Designing a minibinder against Flavobacterium ParE

The target is the plasmid stabilization system protein ParE from Flavobacterium, or possibly one domain of it.

Target sequence: MEKRIVYTPSFENYLIDLITILFFEEYFSYIENAEKYVIALRDEIEKYIDVRQHYKTPKFLSQYGSYFIVVSLNNKTSWYVFFDQRDQRYLVQYITNNHMEEANSLTLS

The site is mostly helical. It combines nonpolar target residues (Ile16, Ile19, Phe23, Phe24, Ile31) with polar and acidic ones (Asn13, Asp17, Thr20, Glu35) and a loop carrying Glu26 and Phe28.

Starting binder, 67 residues: REERRKEIIEYFKKWLLKQAKDDPEKSKIVKEAIKAFADGDNERTLELAAKLPSNFQNVLTNLVKIQ

A model of the two together, with the target as the first chain:
Amino acid sequence: MEKRIVYTPSFENYLIDLITILFFEEYFSYIENAEKYVIALRDEIEKYIDVRQHYKTPKFLSQYGSYFIVVSLNNKTSWYVFFDQRDQRYLVQYITNNHMEEANSLTLS
Amino acid sequence: REERRKEIIEYFKKWLLKQAKDDPEKSKIVKEAIKAFADGDNERTLELAAKLPSNFQNVLTNLVKIQ
């Protein structure tokens, strides 16, 4: 059976908003490259959600799911992707990165 | 700055049309929303956005905020 991944509306909206942030804040010279980065991030999540180590979500973030994975597209930013799993189904609810205060404890668990 | 704002606006207008292209009803509402946005009618833009799925609504709301 193949995995089935569902994203919450808030998660999808975050990724769309990220294109604006990356381009407007000048992380990329061209908006197409910001789009490519966000597409690659989504592809990375889909590629690894069923194969990478599932870490237990800390209690203060448990509203976003029981587990998280770590994905990265470069050596500067780690993305922490939060989800619930039932059989081959994954509900992806939240994402944050290693530059946010809420992520301070994630690398130790 | 102003150039980046303009590029973001054009990118998301195209994004809206692309996402709606296979649904004639959504395409009609999106085209009306884009026209209302171009006319500066933010109330109408957001009224039309409310008839669309969450991702369309989010994008149209952001367009109103960024201009």
């Amino acid at each position: 059976m193949e995995k089935r991944i569902v994203y919450t509306p808030s998660f999808e909206n975050y990724l769309i908003d990220l294109i604006t942030i990356l381009f407007f804040e000048e992380y990329f010279s061209y908006i197409e490259n910001a789009e490519k980065y966000v597409i690659a991030l989504r592809d990375e999540i889909e590629k690894y959600i069923d194969v990478r180590q599932h870490y237990k979500t800390p209690k203060f973030l448990s509203q976003y799911g029981s587990y998280f994975i770590v994905v990265s597209l470069n050596n500067k930013t780690s993305w922490y992707v939060f989800f619930d799993q039932r059989d081959q189904r994954y509900l992806v609810q939240y994402i944050t990165n290693n530059h946010m205060e809420e992520a301070n404890s994630l690398t130790l668990s | 700055r102003e150039e980046r704002r303009k590029e973001i606006i054009e990118y998301f207008k195209k994004w809206l049309l692309k996402q709606a292209k296979d649904d004639p009803e959504k395409s009609k509402i999106v085209k009306e929303a884009i026209k209302a946005f171009a006319d500066g009618d933010n109330e109408r833009t957001l009224e039309l956005a409310a008839k669309l799925p969450s991702n369309f609504q989010n994008v149209l709301t952001n367009l109103v905020k960024i201009q």

The binder initially meets the site through Arg4, Glu7, Ile8, Tyr11, Phe12 and Trp15 on helix 1, and Ser54, Asn58 and Asn62 on helix 4. Each round mutates the working design, meaning the best so far. All structures and outcomes here come from computation, not laboratory measurement.

Q: What does E7T, in binder helix 1, do?

A: It is expected to help and enters the working design. Glutamate rests against target Phe23, while threonine touches both Phe23 and Ile31. Removing a negative charge beside these nonpolar side chains may be the benefit.

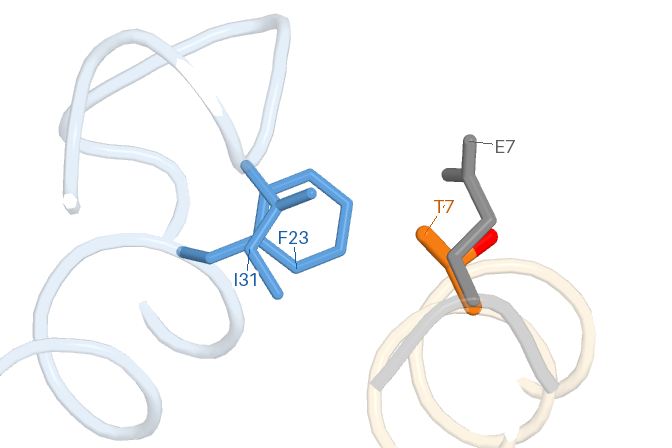
E7T beside target Phe23 and Ile31, with the old side chain gray, the new one orange and target residues blue. In every panel, a dashed line is a polar contact in that particular model; the text follows the consensus of the predictions, so the two can differ.

Q: How do R4S and F12R fare together in helix 1?

A: They rank far worse and are dropped. Beforehand, binder Arg4 hydrogen-bonds to the backbone of target Phe23 and Phe28 and lies against Phe23, Phe24 and Glu26, while binder Phe12 covers target Ile16. The variant cannot be placed reliably. A charge facing isoleucine is plausibly costly, but neither mutation is isolated.

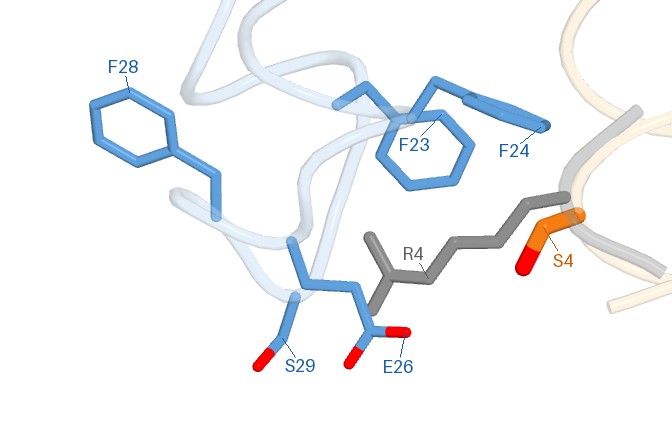
R4S laid onto the earlier pose, with target Phe23, Phe24, Glu26 and Phe28.

Q: What follows from N58R in helix 4?

A: Predicted binding hardly changes, so binder Asn58 stays. Arginine still touches target Asn13 and turns the hydrogen bond with Asp17 into a salt bridge. Binder Phe12 and Val59 also reach target Ile19 and Ile16, respectively. The contacts do not explain why these additions bring no gain.

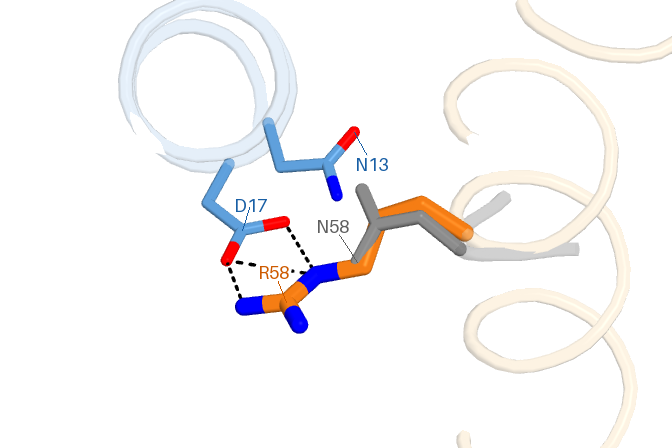
N58R with target Asn13 and Asp17.

Q: What about R4Y in helix 1 with N55T in helix 4?

A: The modelled interface deteriorates sharply, and neither is kept. Tyrosine lacks the group that binder Arg4 uses to bond with the target backbone, and binder Asn55 only grazes target Asn13 and Ile16. With no dependable model of the new complex, the cause remains open.

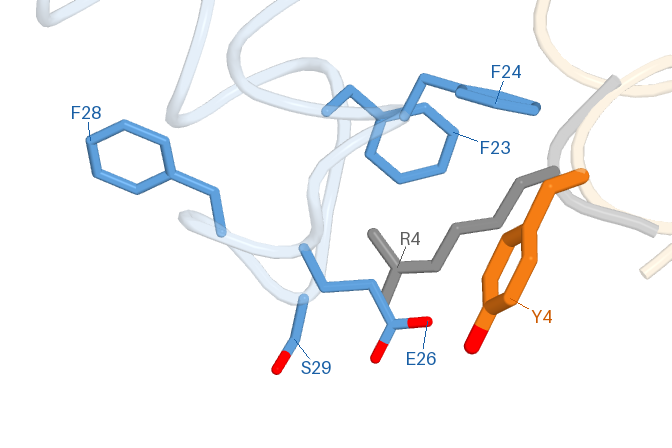
R4Y laid onto the earlier pose, with target Phe23, Phe24, Glu26 and Phe28.

Q: What happens with R1Y, at the binder's tip, plus N55Y?

A: This variant is predicted to bind far more weakly and is discarded. It replaces binder Arg1, which leans on target Phe24, and its placement is uncertain. A ring at binder position 55 might crowd target Asn13 and Ile16, but either mutation could be responsible.

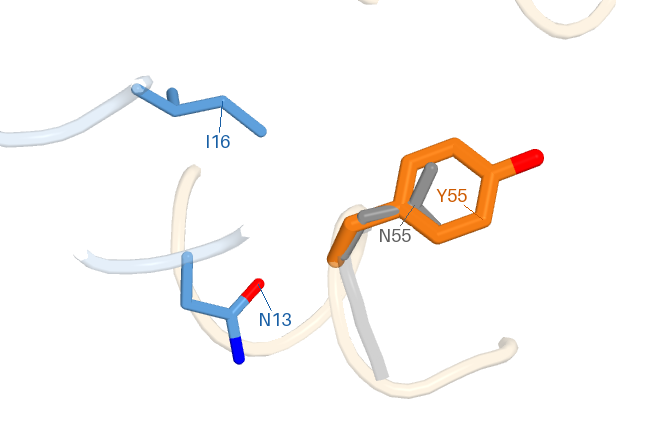
N55Y with target Asn13 and Ile16.

Q: How does the design respond to F12W and N58H?

A: The modelled interface improves, and both are carried forward. Binder Trp12 keeps target Ile16, reaches Ile19 and hydrogen-bonds to Thr20, which phenylalanine's ring cannot do. Binder His58 retains asparagine's contact with target Asn13 and bond to Asp17, and now also nestles against Asp17. Elsewhere, binder Val59 gains target Ile16, while binder Ser54 loses its bond to target Asn13. Rings that can donate hydrogen bonds seem suited to this mixed surface, though the credit cannot be divided.

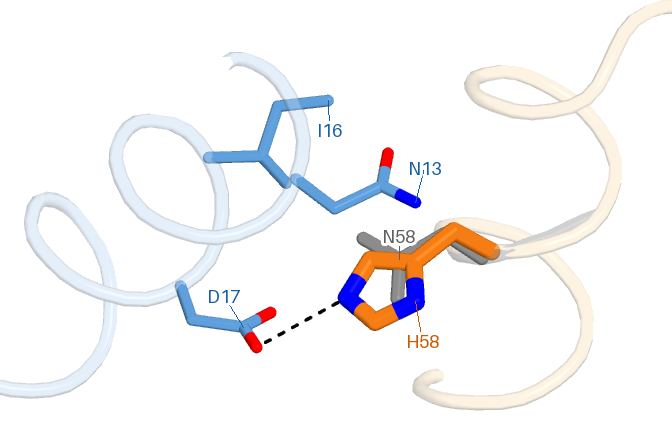
N58H with target Asn13, Ile16 and Asp17.

Q: What do the lysines of R4K and N55K do?

A: The ranking holds about level, and the working design is unchanged. Binder Lys4 trades arginine's backbone bonds for one to target Phe24 and a salt bridge with Glu26, perhaps an even exchange. Binder Lys55, like asparagine, merely brushes the target.

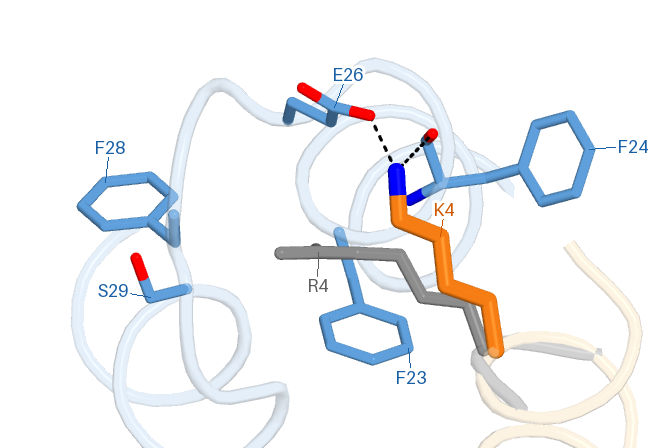
R4K with target Phe23, Phe24, Glu26 and Phe28.

Q: What comes of Y11A in helix 1 with H58L?

A: They are predicted to weaken binding greatly and are rejected. Binder Tyr11 lies across target Ile19, Ile31 and Glu35 and bonds to Glu35. Alanine removes that ring, while leucine cannot reproduce histidine's bond to target Asp17. Either loss could explain why no reliable complex emerges.

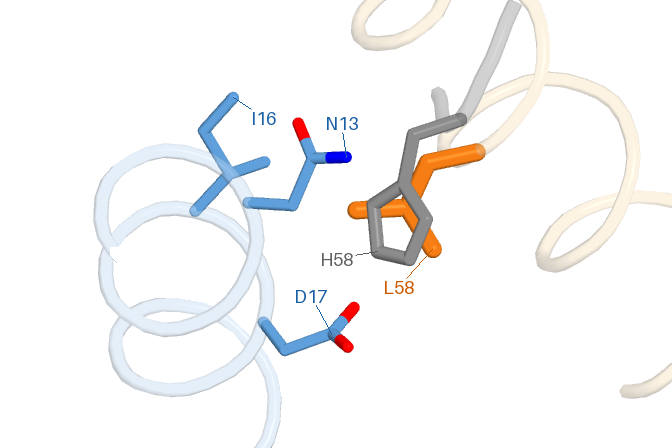
H58L with target Asn13, Ile16 and Asp17.

Q: Where does I8V in helix 1, paired with H58S, rank?

A: It ranks far worse and is set aside. Binder Val8 still touches target Thr20, Phe23 and Phe24, whereas binder Ser58 keeps target Asn13 but loses Asp17. Binder Arg1 and Val59 release target Phe24 and Ile16, although binder Ser54 regains its bond to target Asn13. Losing the aspartate contact is a plausible cause, but valine's smaller bulk may contribute.

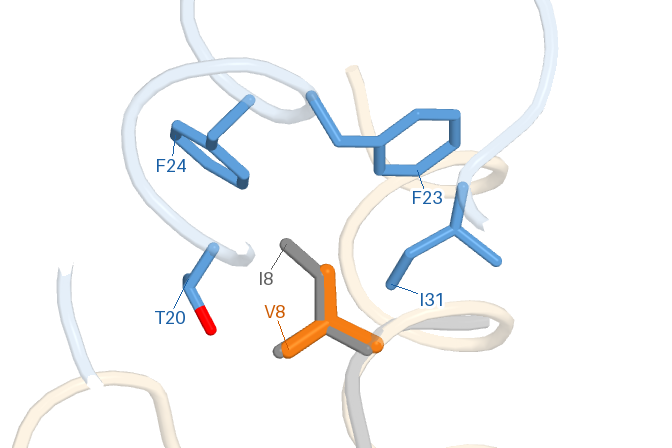
I8V with target Thr20, Phe23, Phe24 and Ile31.

Q: What does R4K do alone?

A: It is expected to make little difference and is not adopted. Lysine again preserves the packing, bonds to the backbone of target Phe24 and pairs with Glu26. That salt bridge appears to offer no advantage over arginine's arrangement.

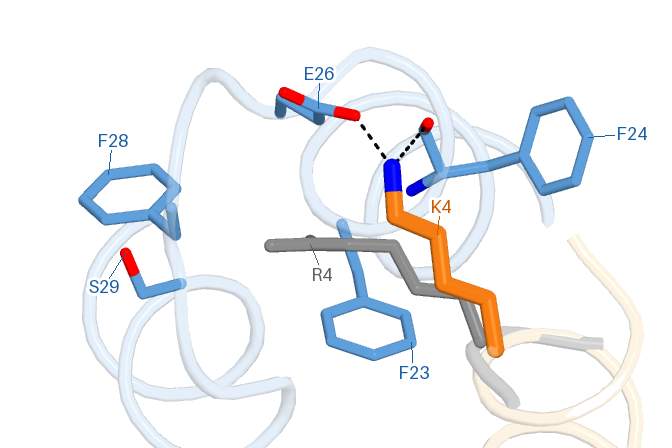
R4K beside target Phe23, Phe24, Glu26 and Phe28.

Q: What is the effect of A38D in helix 2?

A: Predicted binding stays much the same, so alanine remains. Neither side chain touches the target consistently, which probably explains the indifference.

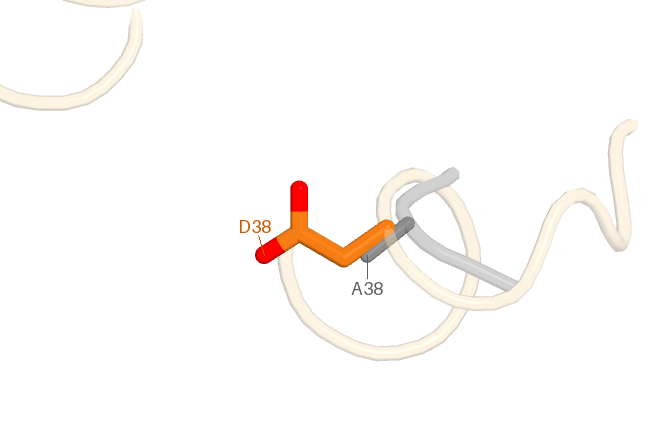
A38D, with no target residue near enough to draw.

Q: How does R4H fare?

A: It ranks about equally and is not kept. Histidine sits against target Phe23, Phe24 and Glu26 without arginine's backbone hydrogen bonds, suggesting that those bonds are dispensable.

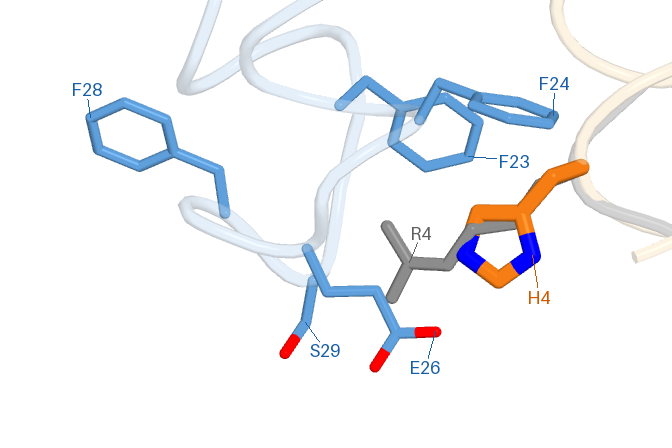
R4H with target Phe23, Phe24, Glu26 and Phe28.

Q: What results from T7K in helix 1 and S54D in helix 4?

A: The modelled interface is no better or worse, and the working design stands. Binder Lys7 keeps target Phe23 but loses Ile31. Binder Asp54 turns serine's glancing contacts into packing with target Pro9 and a hydrogen bond to Asn13, to which binder Asn55 also bonds. These changes may cancel, or each may matter little.

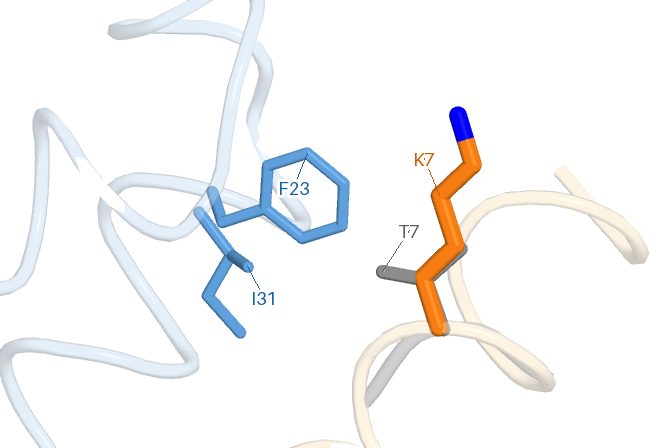
T7K with target Phe23 and Ile31.

Q: And T7I with N55K?

A: Little change in binding is predicted, and neither is retained. Isoleucine meets target Phe23 and Ile31 as threonine does, and binder position 55 stays at the fringe. A more nonpolar residue at binder position 7 brings no evident benefit in this pairing.

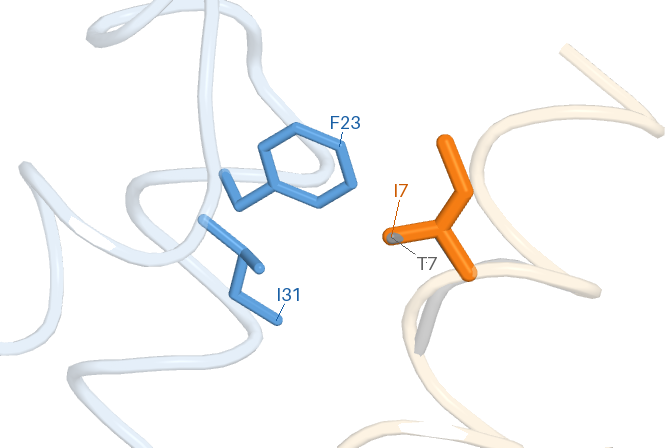
T7I with target Phe23 and Ile31.

Q: What do R1S and Y11F do together?

A: They are predicted to strengthen binding and join the working design. Binder Ser1 largely gives up arginine's contact with target Phe24. Binder Phe11 still covers target Ile19, Ile31 and Glu35, but without tyrosine's hydrogen bond to Glu35. A purely nonpolar ring may suit the isoleucines, yet the contacts show no clear source of the gain, and neither mutation is tested alone.

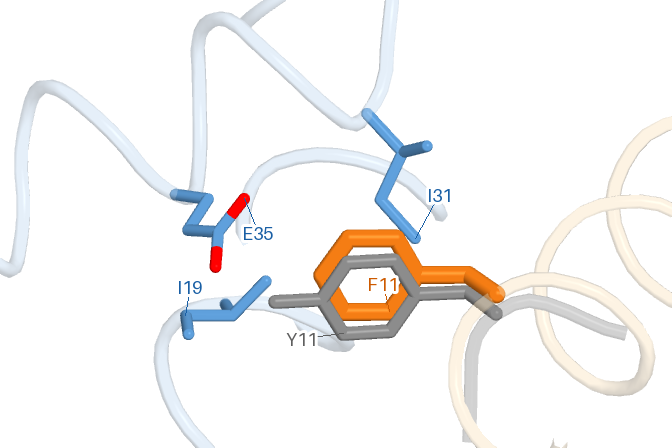
Y11F with target Ile19, Ile31 and Glu35.

Q: What happens when F11Y accompanies H58S?

A: The pair is expected to hurt and is dropped. Binder Tyr11 restores the bond to target Glu35, and binder Ser54 bonds to target Asn13. However, binder Ser58 loses histidine's contacts with target Ile16 and Asp17, and binder Val59 also leaves Ile16. The restored bonds apparently do not compensate, although tyrosine itself may share the blame.

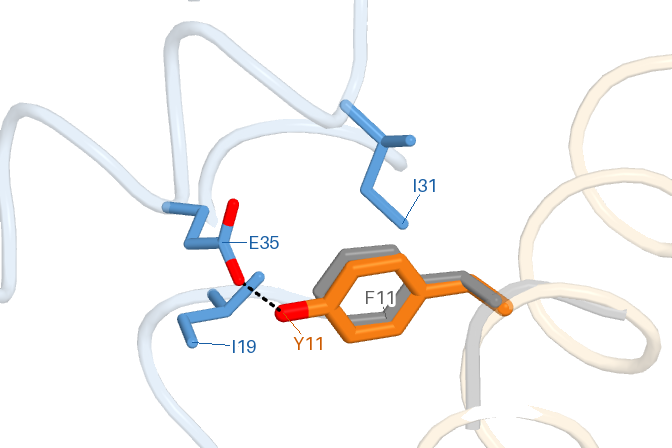
F11Y with target Ile19, Ile31 and Glu35.

Q: How does R4V compare?

A: Its ranking is about the same, so arginine stays. Valine touches target Phe23 and Phe24 but gives up Glu26 and the backbone bonds, and binder Ile8 loses target Phe24. Modest packing on the rings may be enough at binder position 4.

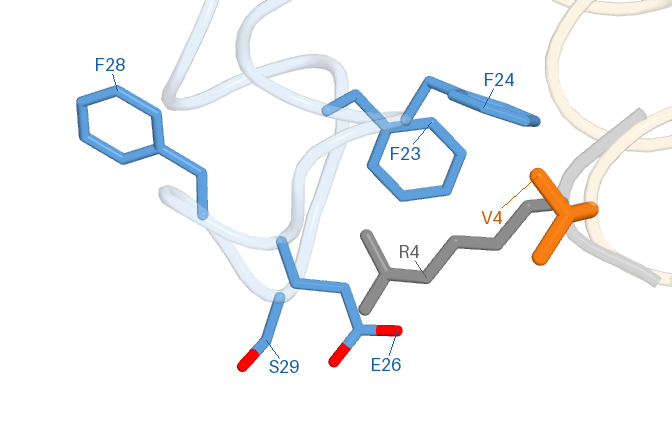
R4V with target Phe23, Phe24, Glu26 and Phe28.

Q: What does R4H do now that the binder carries Ser1 and Phe11?

A: Predicted binding is again essentially unchanged, and the mutation is left out. Histidine keeps the packing against target Phe23, Phe24 and Glu26 while losing the backbone bonds, which supports the earlier reading.

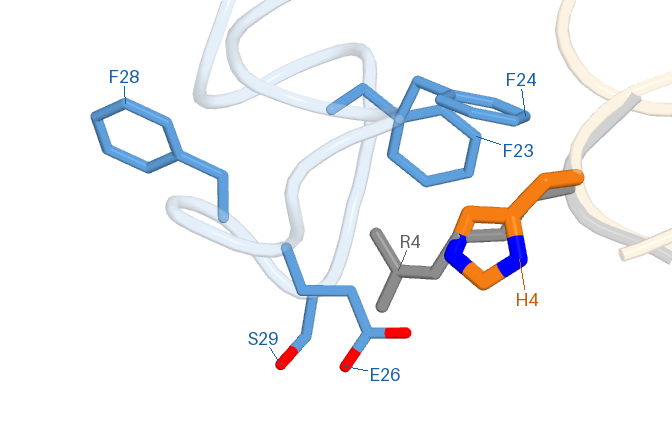
R4H beside target Phe23, Phe24, Glu26 and Phe28.

The best design overall carries R1S, E7T, Y11F, F12W and N58H. It ranks far better than the start, and its interface is modelled with confidence.

Final sequence: SEERRKTIIEFWKKWLLKQAKDDPEKSKIVKEAIKAFADGDNERTLELAAKLPSNFQHVLTNLVKIQ

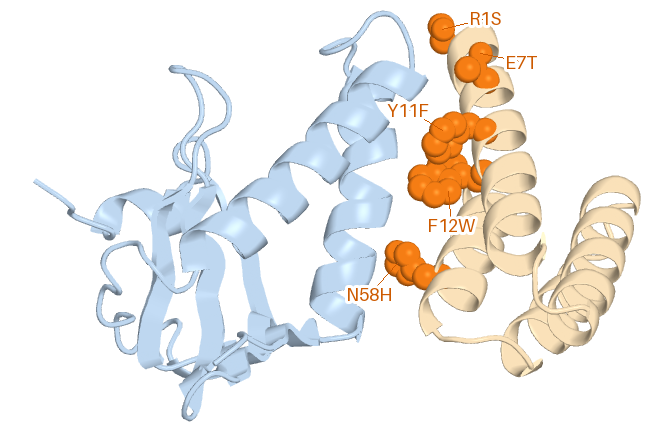
The final complex, with the target pale blue, the binder pale orange and side chains that differ from the start as orange spheres.

The predictions favor a binder whose helix 1 covers the target's nonpolar patch. Binder Phe11 lies on target Ile19 and Ile31, binder Trp12 and Trp15 cover target Ile16, and binder Ile8 meets target Phe23 and Phe24. Binder Trp12 also bonds to target Thr20. On helix 4, the favored arrangement has binder His58 and Asn62 hydrogen-bonding to target Asp17, with binder Val59 against target Ile16. Binder positions 15, 59 and 62 are never varied, so their roles rest on contacts alone.

At binder position 7, threonine is preferred to glutamate, and lysine and isoleucine are tolerated in the pairs tried. Position 4 accepts arginine, lysine, histidine or valine, all of which touch target Phe23 and Phe24. The predictions argue against shrinking binder positions 8 or 11, putting arginine at 12, or giving 58 a side chain that cannot bond to target Asp17, and against R4Y with N55T or R1Y with N55Y. All these warnings come from paired mutations, so individual blame is uncertain. An added hydrogen bond or salt bridge does not by itself promise tighter predicted binding.